Target, a bacterial glutaredoxin: MPLIKIYTWNYCPYCVRAKRFFEEKGWTYEEVNLDGKDDEMQKLIEKTHHRTVPQIFIGEVFIGGYTDMMEKERSGELAKIVENQ

Starting nanobody (VHH), numbered sequentially along the chain: QVQLVESGGGLVQAGGSLRLSCAASGRTFSDQQMGWFRRAPGKEREFVATIISFNGSTFYTDSVKGRFTISRDHAKNTVSLQMNSLRPEDTAVYYCAAGRWFFEGNGEANYDYWGQGTRVTVSA

Backbone model:
Amino acid sequence: MPLIKIYTWNYCPYCVRAKRFFEEKGWTYEEVNLDGKDDEMQKLIEKTHHRTVPQIFIGEVFIGGYTDMMEKERSGELAKIVENQ
Amino acid sequence: QVQLVESGGGLVQAGGSLRLSCAASGRTFSDQQMGWFRRAPGKEREFVATIISFNGSTFYTDSVKGRFTISRDHAKNTVSLQMNSLRPEDTAVYYCAAGRWFFEGNGEANYDYWGQGTRVTVSA
């Protein structure tokens, strides 16, 4: 099982949905909460060129946000990404 | 209290250019982004562009990429939208907005302060 990392803020509904999805799958994840950490948020946006939270990584693969992940789940691509780690 | 005032709207022929400006007044707030939305006749207000306050990164809706440039003058607390190669479909009321949040799916709800809008009309 690859390391799943999710970048979040407090009071972020799609962050909650993404974490619930991982938990329902039985997938362990690391949450990096960026509240009060503007420098870390800046570095993340520069790295991914993705301006919203959540931001999700599975291993070294950047997934995107919650909707990106759900699209990949529906297509079966998410399972392949996890397997190829 | 923060107020946003847009300027620079008007009538322009297709292929032409306009530069919109947005001045923020009142106390300085800890904004994370300033941006532009637009409402075309008979349509919902839509995102156009935003600039991230802490590093100047910019994001655009696909239909304006390569034609519009958002920029910021931090010293004057203004944000501008340079609109080139204008098309009739760019006709809209343009709104300046500022906010703190980057929540996926929130759209306009990520912006706390809004201007009154400036009208841009692009004639064929």

All structures and effects described here are computational predictions, and none has been confirmed by experiment.

Phe54Asn, in CDR2 of the binder, is predicted to bind far worse than the starting design. The original ring rests against Gln42 and Ile45 on a target helix, and with asparagine the nanobody can no longer be placed reliably. A small polar amide is probably a poor cover for the nonpolar side chain of Ile45.

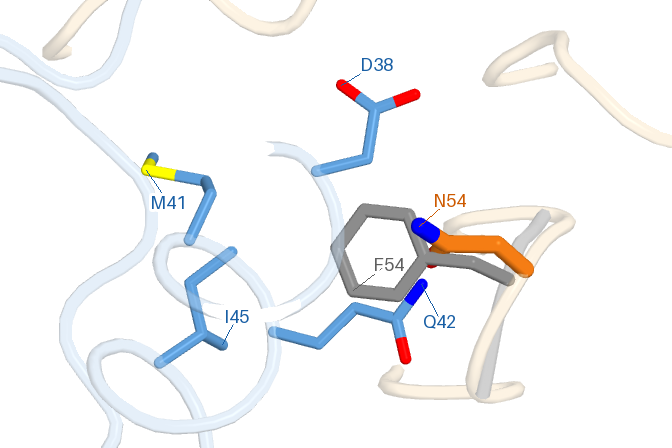
Phe54Asn laid onto the earlier pose, with the old side chain in gray, the new one in orange and target Asp38, Met41, Gln42 and Ile45 in blue. These views use one predicted model apiece and draw its polar contacts as dashes; the text follows the consensus of the predictions, so the two can differ.

Phe54Ile also ranks far worse than the start, and its binding mode is uncertain. Isoleucine keeps the position hydrophobic, so that property alone seems insufficient. Contact with target Gln42 and Ile45 may depend on the reach and flat face of the ring.

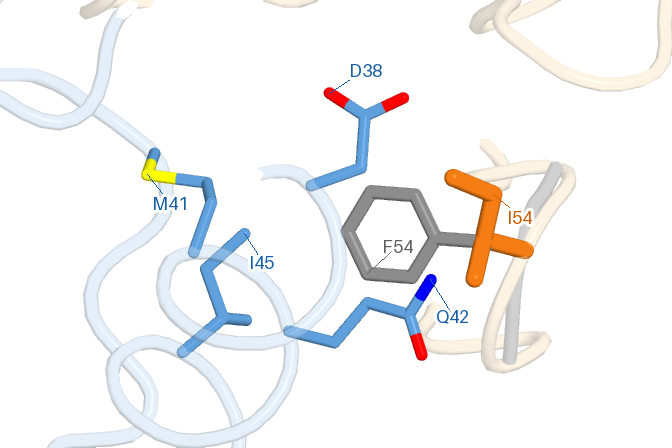
Phe54Ile laid onto the earlier pose, beside target Asp38, Met41, Gln42 and Ile45.

For Phe59Tyr+Arg100Leu, the predicted effect is strongly negative. In the starting binder, Phe59 of CDR2 lies against target Ile45, His49 and Arg51, while Arg100 of CDR3 only grazes target Trp9. The variant adds a hydroxyl to a packed ring and removes a positive charge, but it yields no dependable complex, and the two effects cannot be separated.

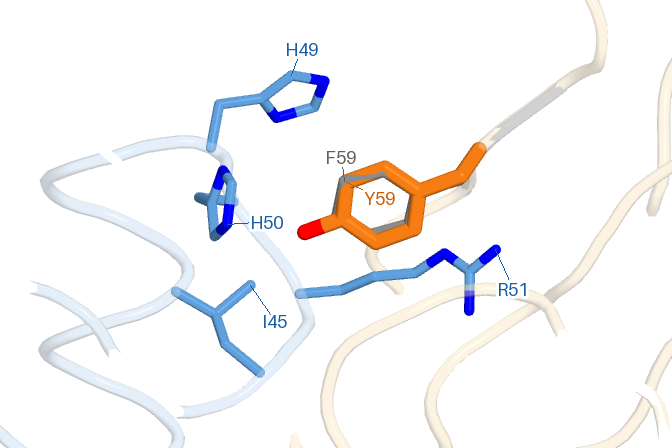
Phe59Tyr superimposed on the earlier pose, with target Ile45, His49, His50 and Arg51.

Tyr111Arg is expected to reduce affinity sharply. The binder's tyrosine makes only marginal contact with target Arg51, yet with arginine the docking becomes uncertain. Repulsion between the two positive charges is one possible cause, and loss of support for the CDR3 loop is another.

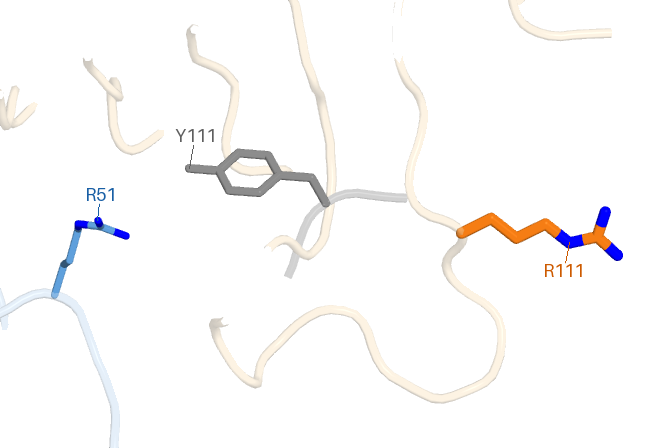
Tyr111Arg laid onto the earlier pose, near target Arg51.

Phe103Tyr, in CDR3, is predicted to bind better and becomes the best design so far. Phenylalanine contacts target Trp9, Tyr11, Cys12 and Val53. Tyrosine gives up Tyr11, keeps the others and adds a hydrogen bond to the backbone of target Asn10, while binder Phe54 gains contact with target Glu46. The site appears to suit an aromatic ring whose polar tip can reach the backbone of the target loop.

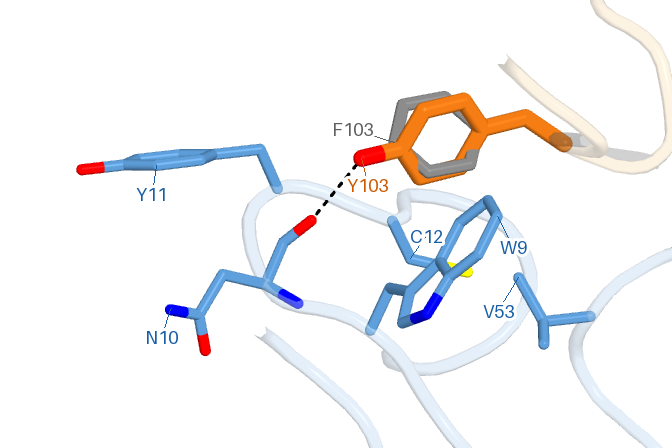
Phe103Tyr among target Trp9, Asn10, Tyr11, Cys12 and Val53.

Adding Ser57Met to that design ranks better again, and the mutation is carried forward with Tyr103. This CDR2 serine has no lasting contact with the target, whereas methionine reaches Ile45, Glu46 and His49. Its long, flexible, nonpolar side chain probably extends the patch covered by binder Phe54 and Phe59.

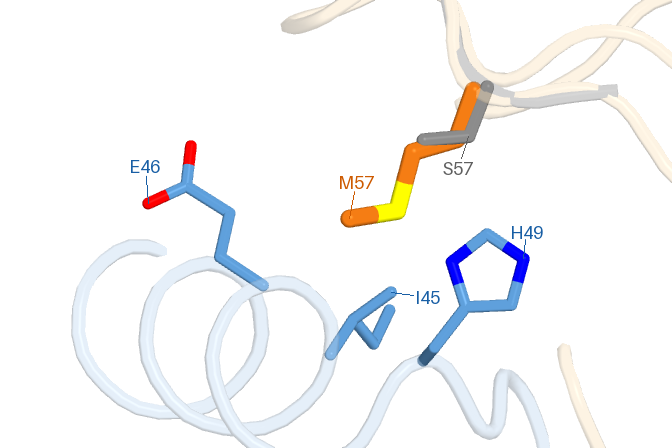
Ser57Met with target Ile45, Glu46 and His49.

Met57Ser+Tyr103Ser is expected to be a much weaker binder than the best design so far. It removes both the methionine beside the target helix and the ring against target Trp9, Cys12 and Val53, and no convincing complex emerges. Earlier designs dock with Ser57, which suggests that the lost pose reflects serine being too small to fill position 103.

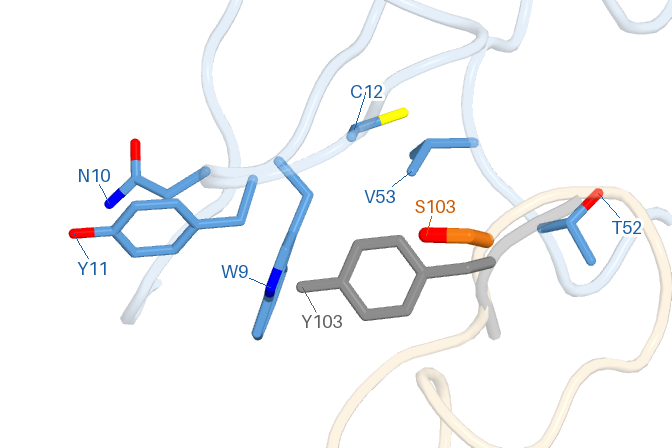
Tyr103Ser with target Trp9, Asn10, Tyr11, Cys12, Thr52 and Val53.

Asn55Tyr, in CDR2, has a large negative predicted effect. The asparagine only brushes target Glu46, so lost contacts hardly explain why the variant has no settled position. A bulky ring may crowd the helix, or the loop may need a backbone shape that asparagine adopts more easily.

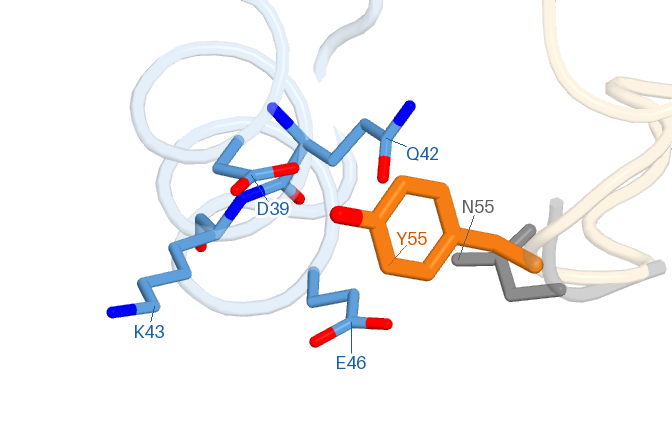
Asn55Tyr overlaid on the earlier pose, with target Asp39, Gln42, Lys43 and Glu46.

Gln33Glu+Phe102Ile ranks far worse. Binder Gln33, in CDR1, sits at the fringe of target Arg51. Phe102, in CDR3, nestles among target Trp9, Ile45, Arg51 and Thr52 and forms a backbone hydrogen bond with Val53. The modelled complex is unreliable, and this pair alone cannot show which mutation is responsible.

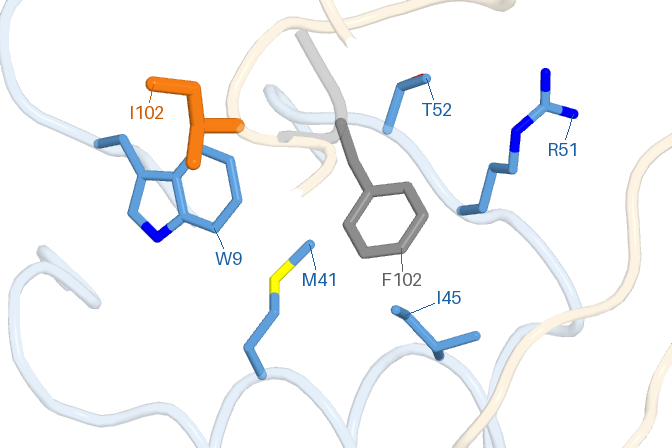
Phe102Ile from the paired variant, laid onto the earlier pose with target Trp9, Met41, Ile45, Arg51 and Thr52.

Phe102Ile on its own is predicted to bind far worse, again without a trustworthy pose. The phenyl ring bridges target Trp9, the helix at Ile45 and the loop at Arg51 and Thr52. A shorter, branched side chain probably cannot span that space.

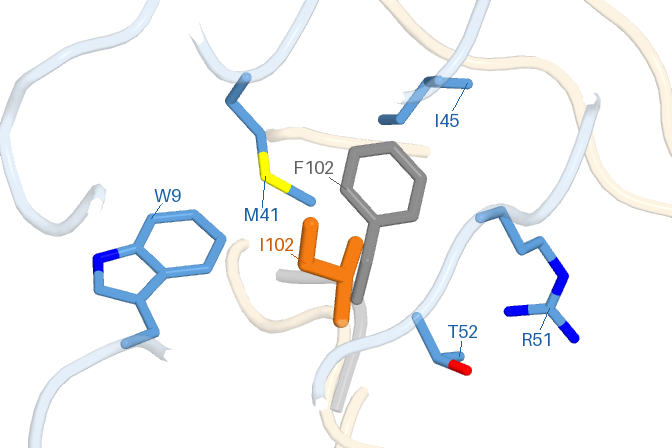
Phe102Ile with target Trp9, Met41, Ile45, Arg51 and Thr52.

Asn55Phe+Phe102Ile is expected to reduce affinity greatly. The variant puts a ring near target Glu46 while removing the one between Trp9 and Ile45, and its placement is unresolved. Phe102Ile is enough for such a loss, so the result shows only that Phe55 does not compensate.

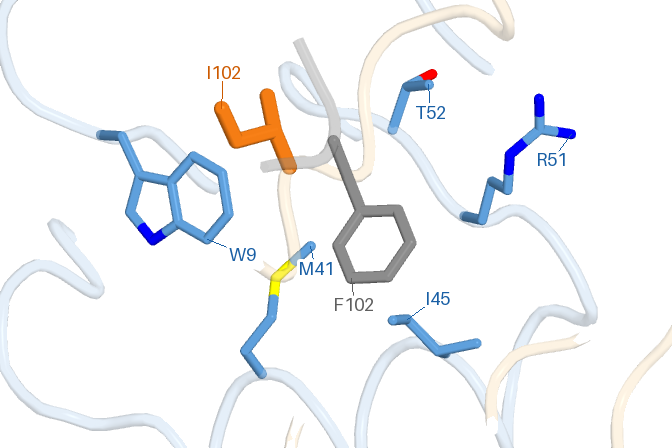
Phe102Ile superimposed on the earlier pose, surrounded by target Trp9, Met41, Ile45, Arg51 and Thr52.

Asn55Phe alone also ranks far worse. As with tyrosine, replacing the asparagine that skims target Glu46 leaves the binding mode undefined. Since both rings behave alike, the likely problem is their bulk or the loss of asparagine, rather than the tyrosine hydroxyl.

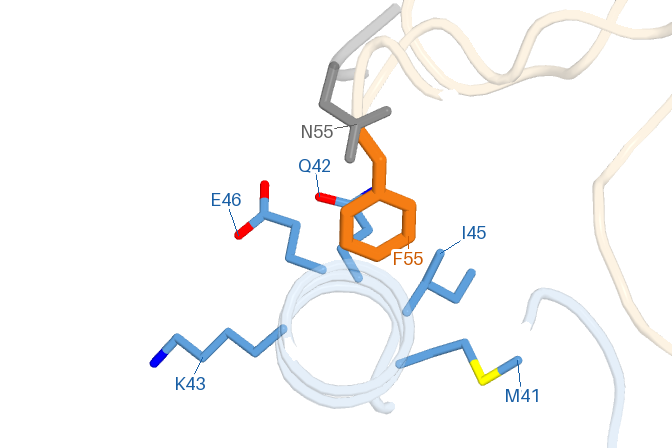
Asn55Phe laid onto the earlier pose, with target Met41, Gln42, Lys43, Ile45 and Glu46.

With Gln33Glu by itself, the predicted effect is strongly negative. A glutamate near target Arg51 might seem to offer a salt bridge, but the glutamine scarcely reaches that residue and the variant docks unreliably. The contacts do not explain the loss, though a charge may be poorly tolerated at this spot in the binder.

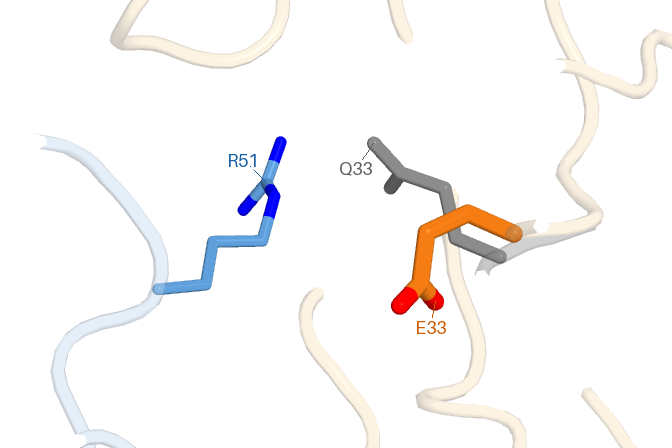
Gln33Glu overlaid on the earlier pose, near target Arg51.

Phe59Tyr+Trp101Met is predicted to bind much worse. Tyr59 keeps target Arg51 but loses His49. In CDR3, Met101 retains the tryptophan's contact with target Trp9 and adds Arg51, Thr52 and a backbone hydrogen bond with Val53. Those are partners of Phe102 in the best design so far, suggesting that the loop has slipped by one residue. Binder Met57 also loses target Glu46, and Tyr103 loses target Val53. Neither mutation is tested alone, so neither can take the blame.

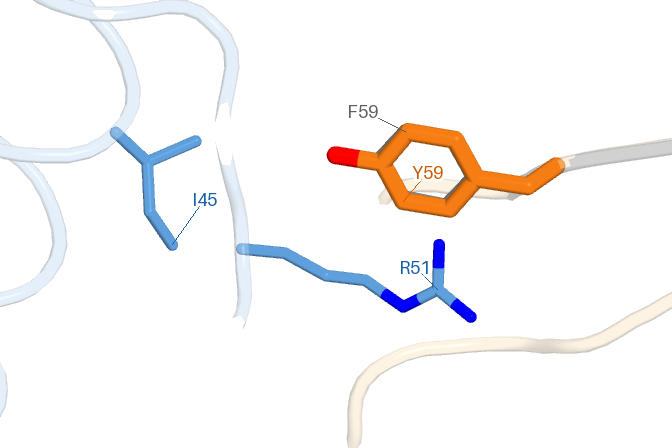
Phe59Tyr with the old binder laid onto the new pose, beside target Ile45 and Arg51.

Asn106Asp leaves predicted binding about the same and is not kept. Neither residue at this CDR3 position makes a persistent contact with the target, which probably explains why the added charge matters little.

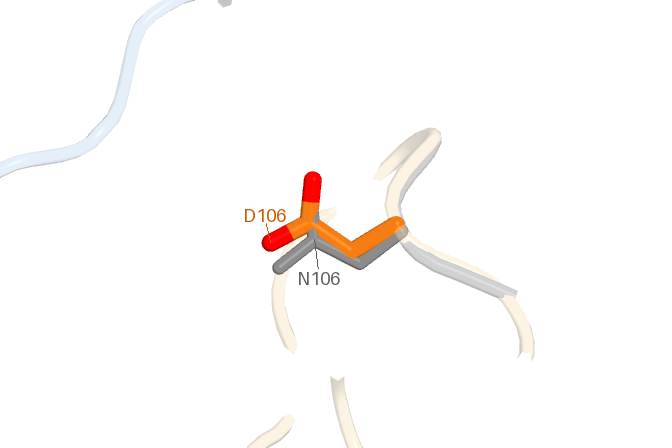
Asn106Asp, with no target residue close enough to be drawn.

Phe54Ile, now in the design carrying Met57 and Tyr103, ranks worse. Phenylalanine touches target Gln42, Ile45 and Glu46, while isoleucine reaches only Gln42. Elsewhere, binder Gln32 gains a hydrogen bond to target Asp38, binder Phe47 and Phe59 pick up target Arg51 and Ile45 respectively, and binder Ile52 loses Arg51. This background seems to absorb the mutation better than the starting design does, but the ring still covers more of the helix.

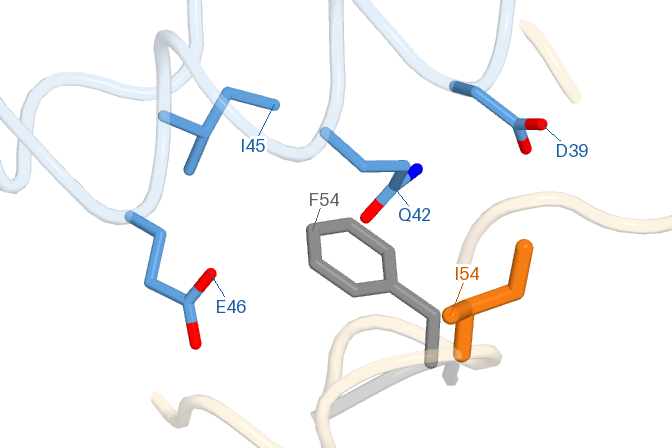
Phe54Ile with target Asp39, Gln42, Ile45 and Glu46.

Ser53Leu+Phe102Ile is expected to be a far weaker binder. Position 53 of the binder, in CDR2, makes no stable target contact with either side chain. Ile102 keeps target Trp9 and the backbone bond to Val53 but loses Ile45, Arg51 and Thr52. Binder Tyr103 gains target Tyr11, and Phe54 loses target Glu46. The pattern fits the idea that isoleucine is too short for this site, while the contribution of Leu53 remains unknown.

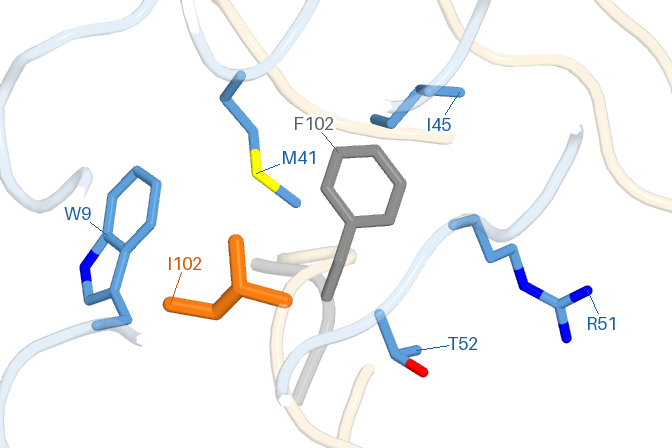
Phe102Ile beside target Trp9, Met41, Ile45, Arg51 and Thr52.

Ile52Leu+Ala109Glu is expected to enhance affinity, and both mutations join the best design so far. In CDR2, Ile52 rests on target Arg51, whereas leucine only grazes Ile45 and Arg51. Position 109, in CDR3, has no consistent target contact before or after. Binder Gln32 gains a hydrogen bond to target Gln42, and Phe54 loses target Glu46. These contacts do not clearly explain the gain, which may come from a subtle change in loop shape and cannot be credited to either mutation alone.

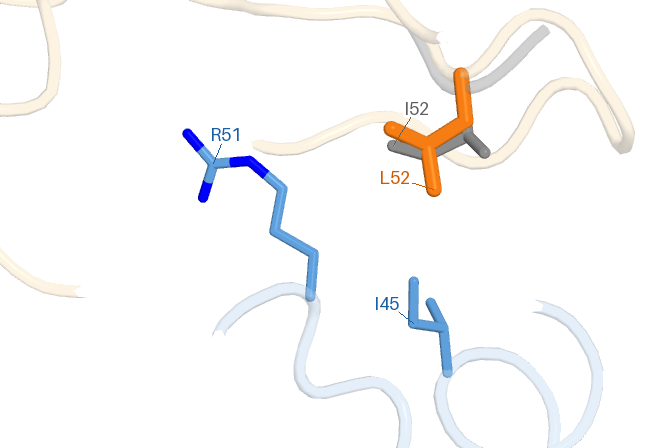
Ile52Leu with target Ile45 and Arg51.

Thr50Ser+Phe102Arg ranks far worse than that design and is dropped. Binder Thr50, in CDR2, leans on target Arg51, and Phe102 sits among target Trp9, Met41, Ile45 and Arg51. The variant has no well-defined pose. A positive charge in a largely nonpolar site beside Arg51 is a plausible cause, although losing the threonine methyl may also contribute.

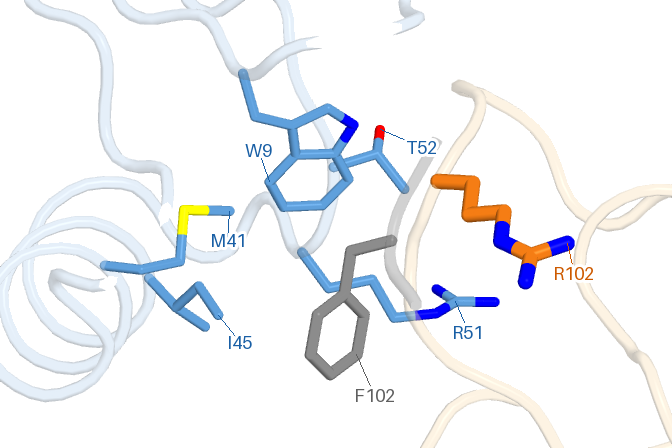
Phe102Arg with target Trp9, Met41, Ile45, Arg51 and Thr52.

The best design overall carries Ile52Leu+Ser57Met+Phe103Tyr+Ala109Glu. It is predicted to bind far better than the start, and its interface is modelled with confidence.

Final sequence: QVQLVESGGGLVQAGGSLRLSCAASGRTFSDQQMGWFRRAPGKEREFVATILSFNGMTFYTDSVKGRFTISRDHAKNTVSLQMNSLRPEDTAVYYCAAGRWFYEGNGEENYDYWGQGTRVTVSA

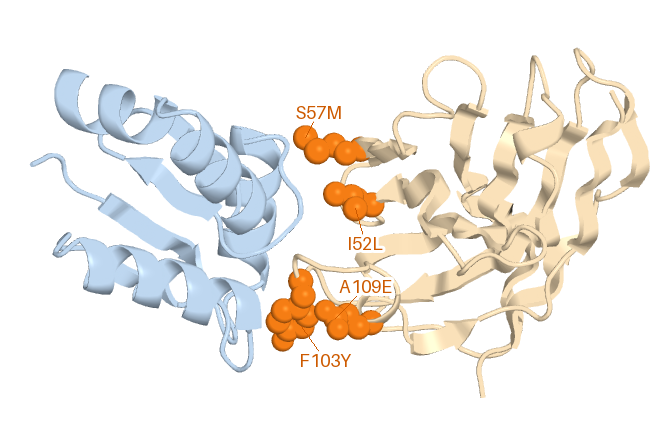
The whole final complex, with the target in pale blue, the binder in pale orange and the side chains that differ from the start as orange spheres.

Against this glutaredoxin, the predictions favor an aromatic stretch of CDR3 gathered around target Trp9. Binder Trp101 lies against that residue, Phe102 bridges from it to target Met41, Ile45 and Arg51, and Tyr103 also covers target Cys12. Tyrosine is preferred to phenylalanine at 103, although its hydrogen bond to target Asn10 does not persist in the final model. The backbones of binder Phe102 and Glu104 pair with target Val53. Glu104 also contacts target Tyr14 and Gly65 and hydrogen bonds to Tyr66 and Thr67, but no variant tests it.

In CDR2, the predictions favor large nonpolar side chains along the target helix and the loop after it: Phe54 on target Gln42 and Ile45, Met57 on Glu46 and His49, and Phe59 on His49 and Arg51. Binder Thr50 and, in CDR1, Gln32 complete the interface, and Leu52 with Glu109 is favored as a pair. The predictions argue against replacing the rings at 54, 102 or 103 with smaller side chains. They also disfavor aromatic residues at 55, glutamate at 33 and arginine at 111, even though the original residues there hardly contact the target.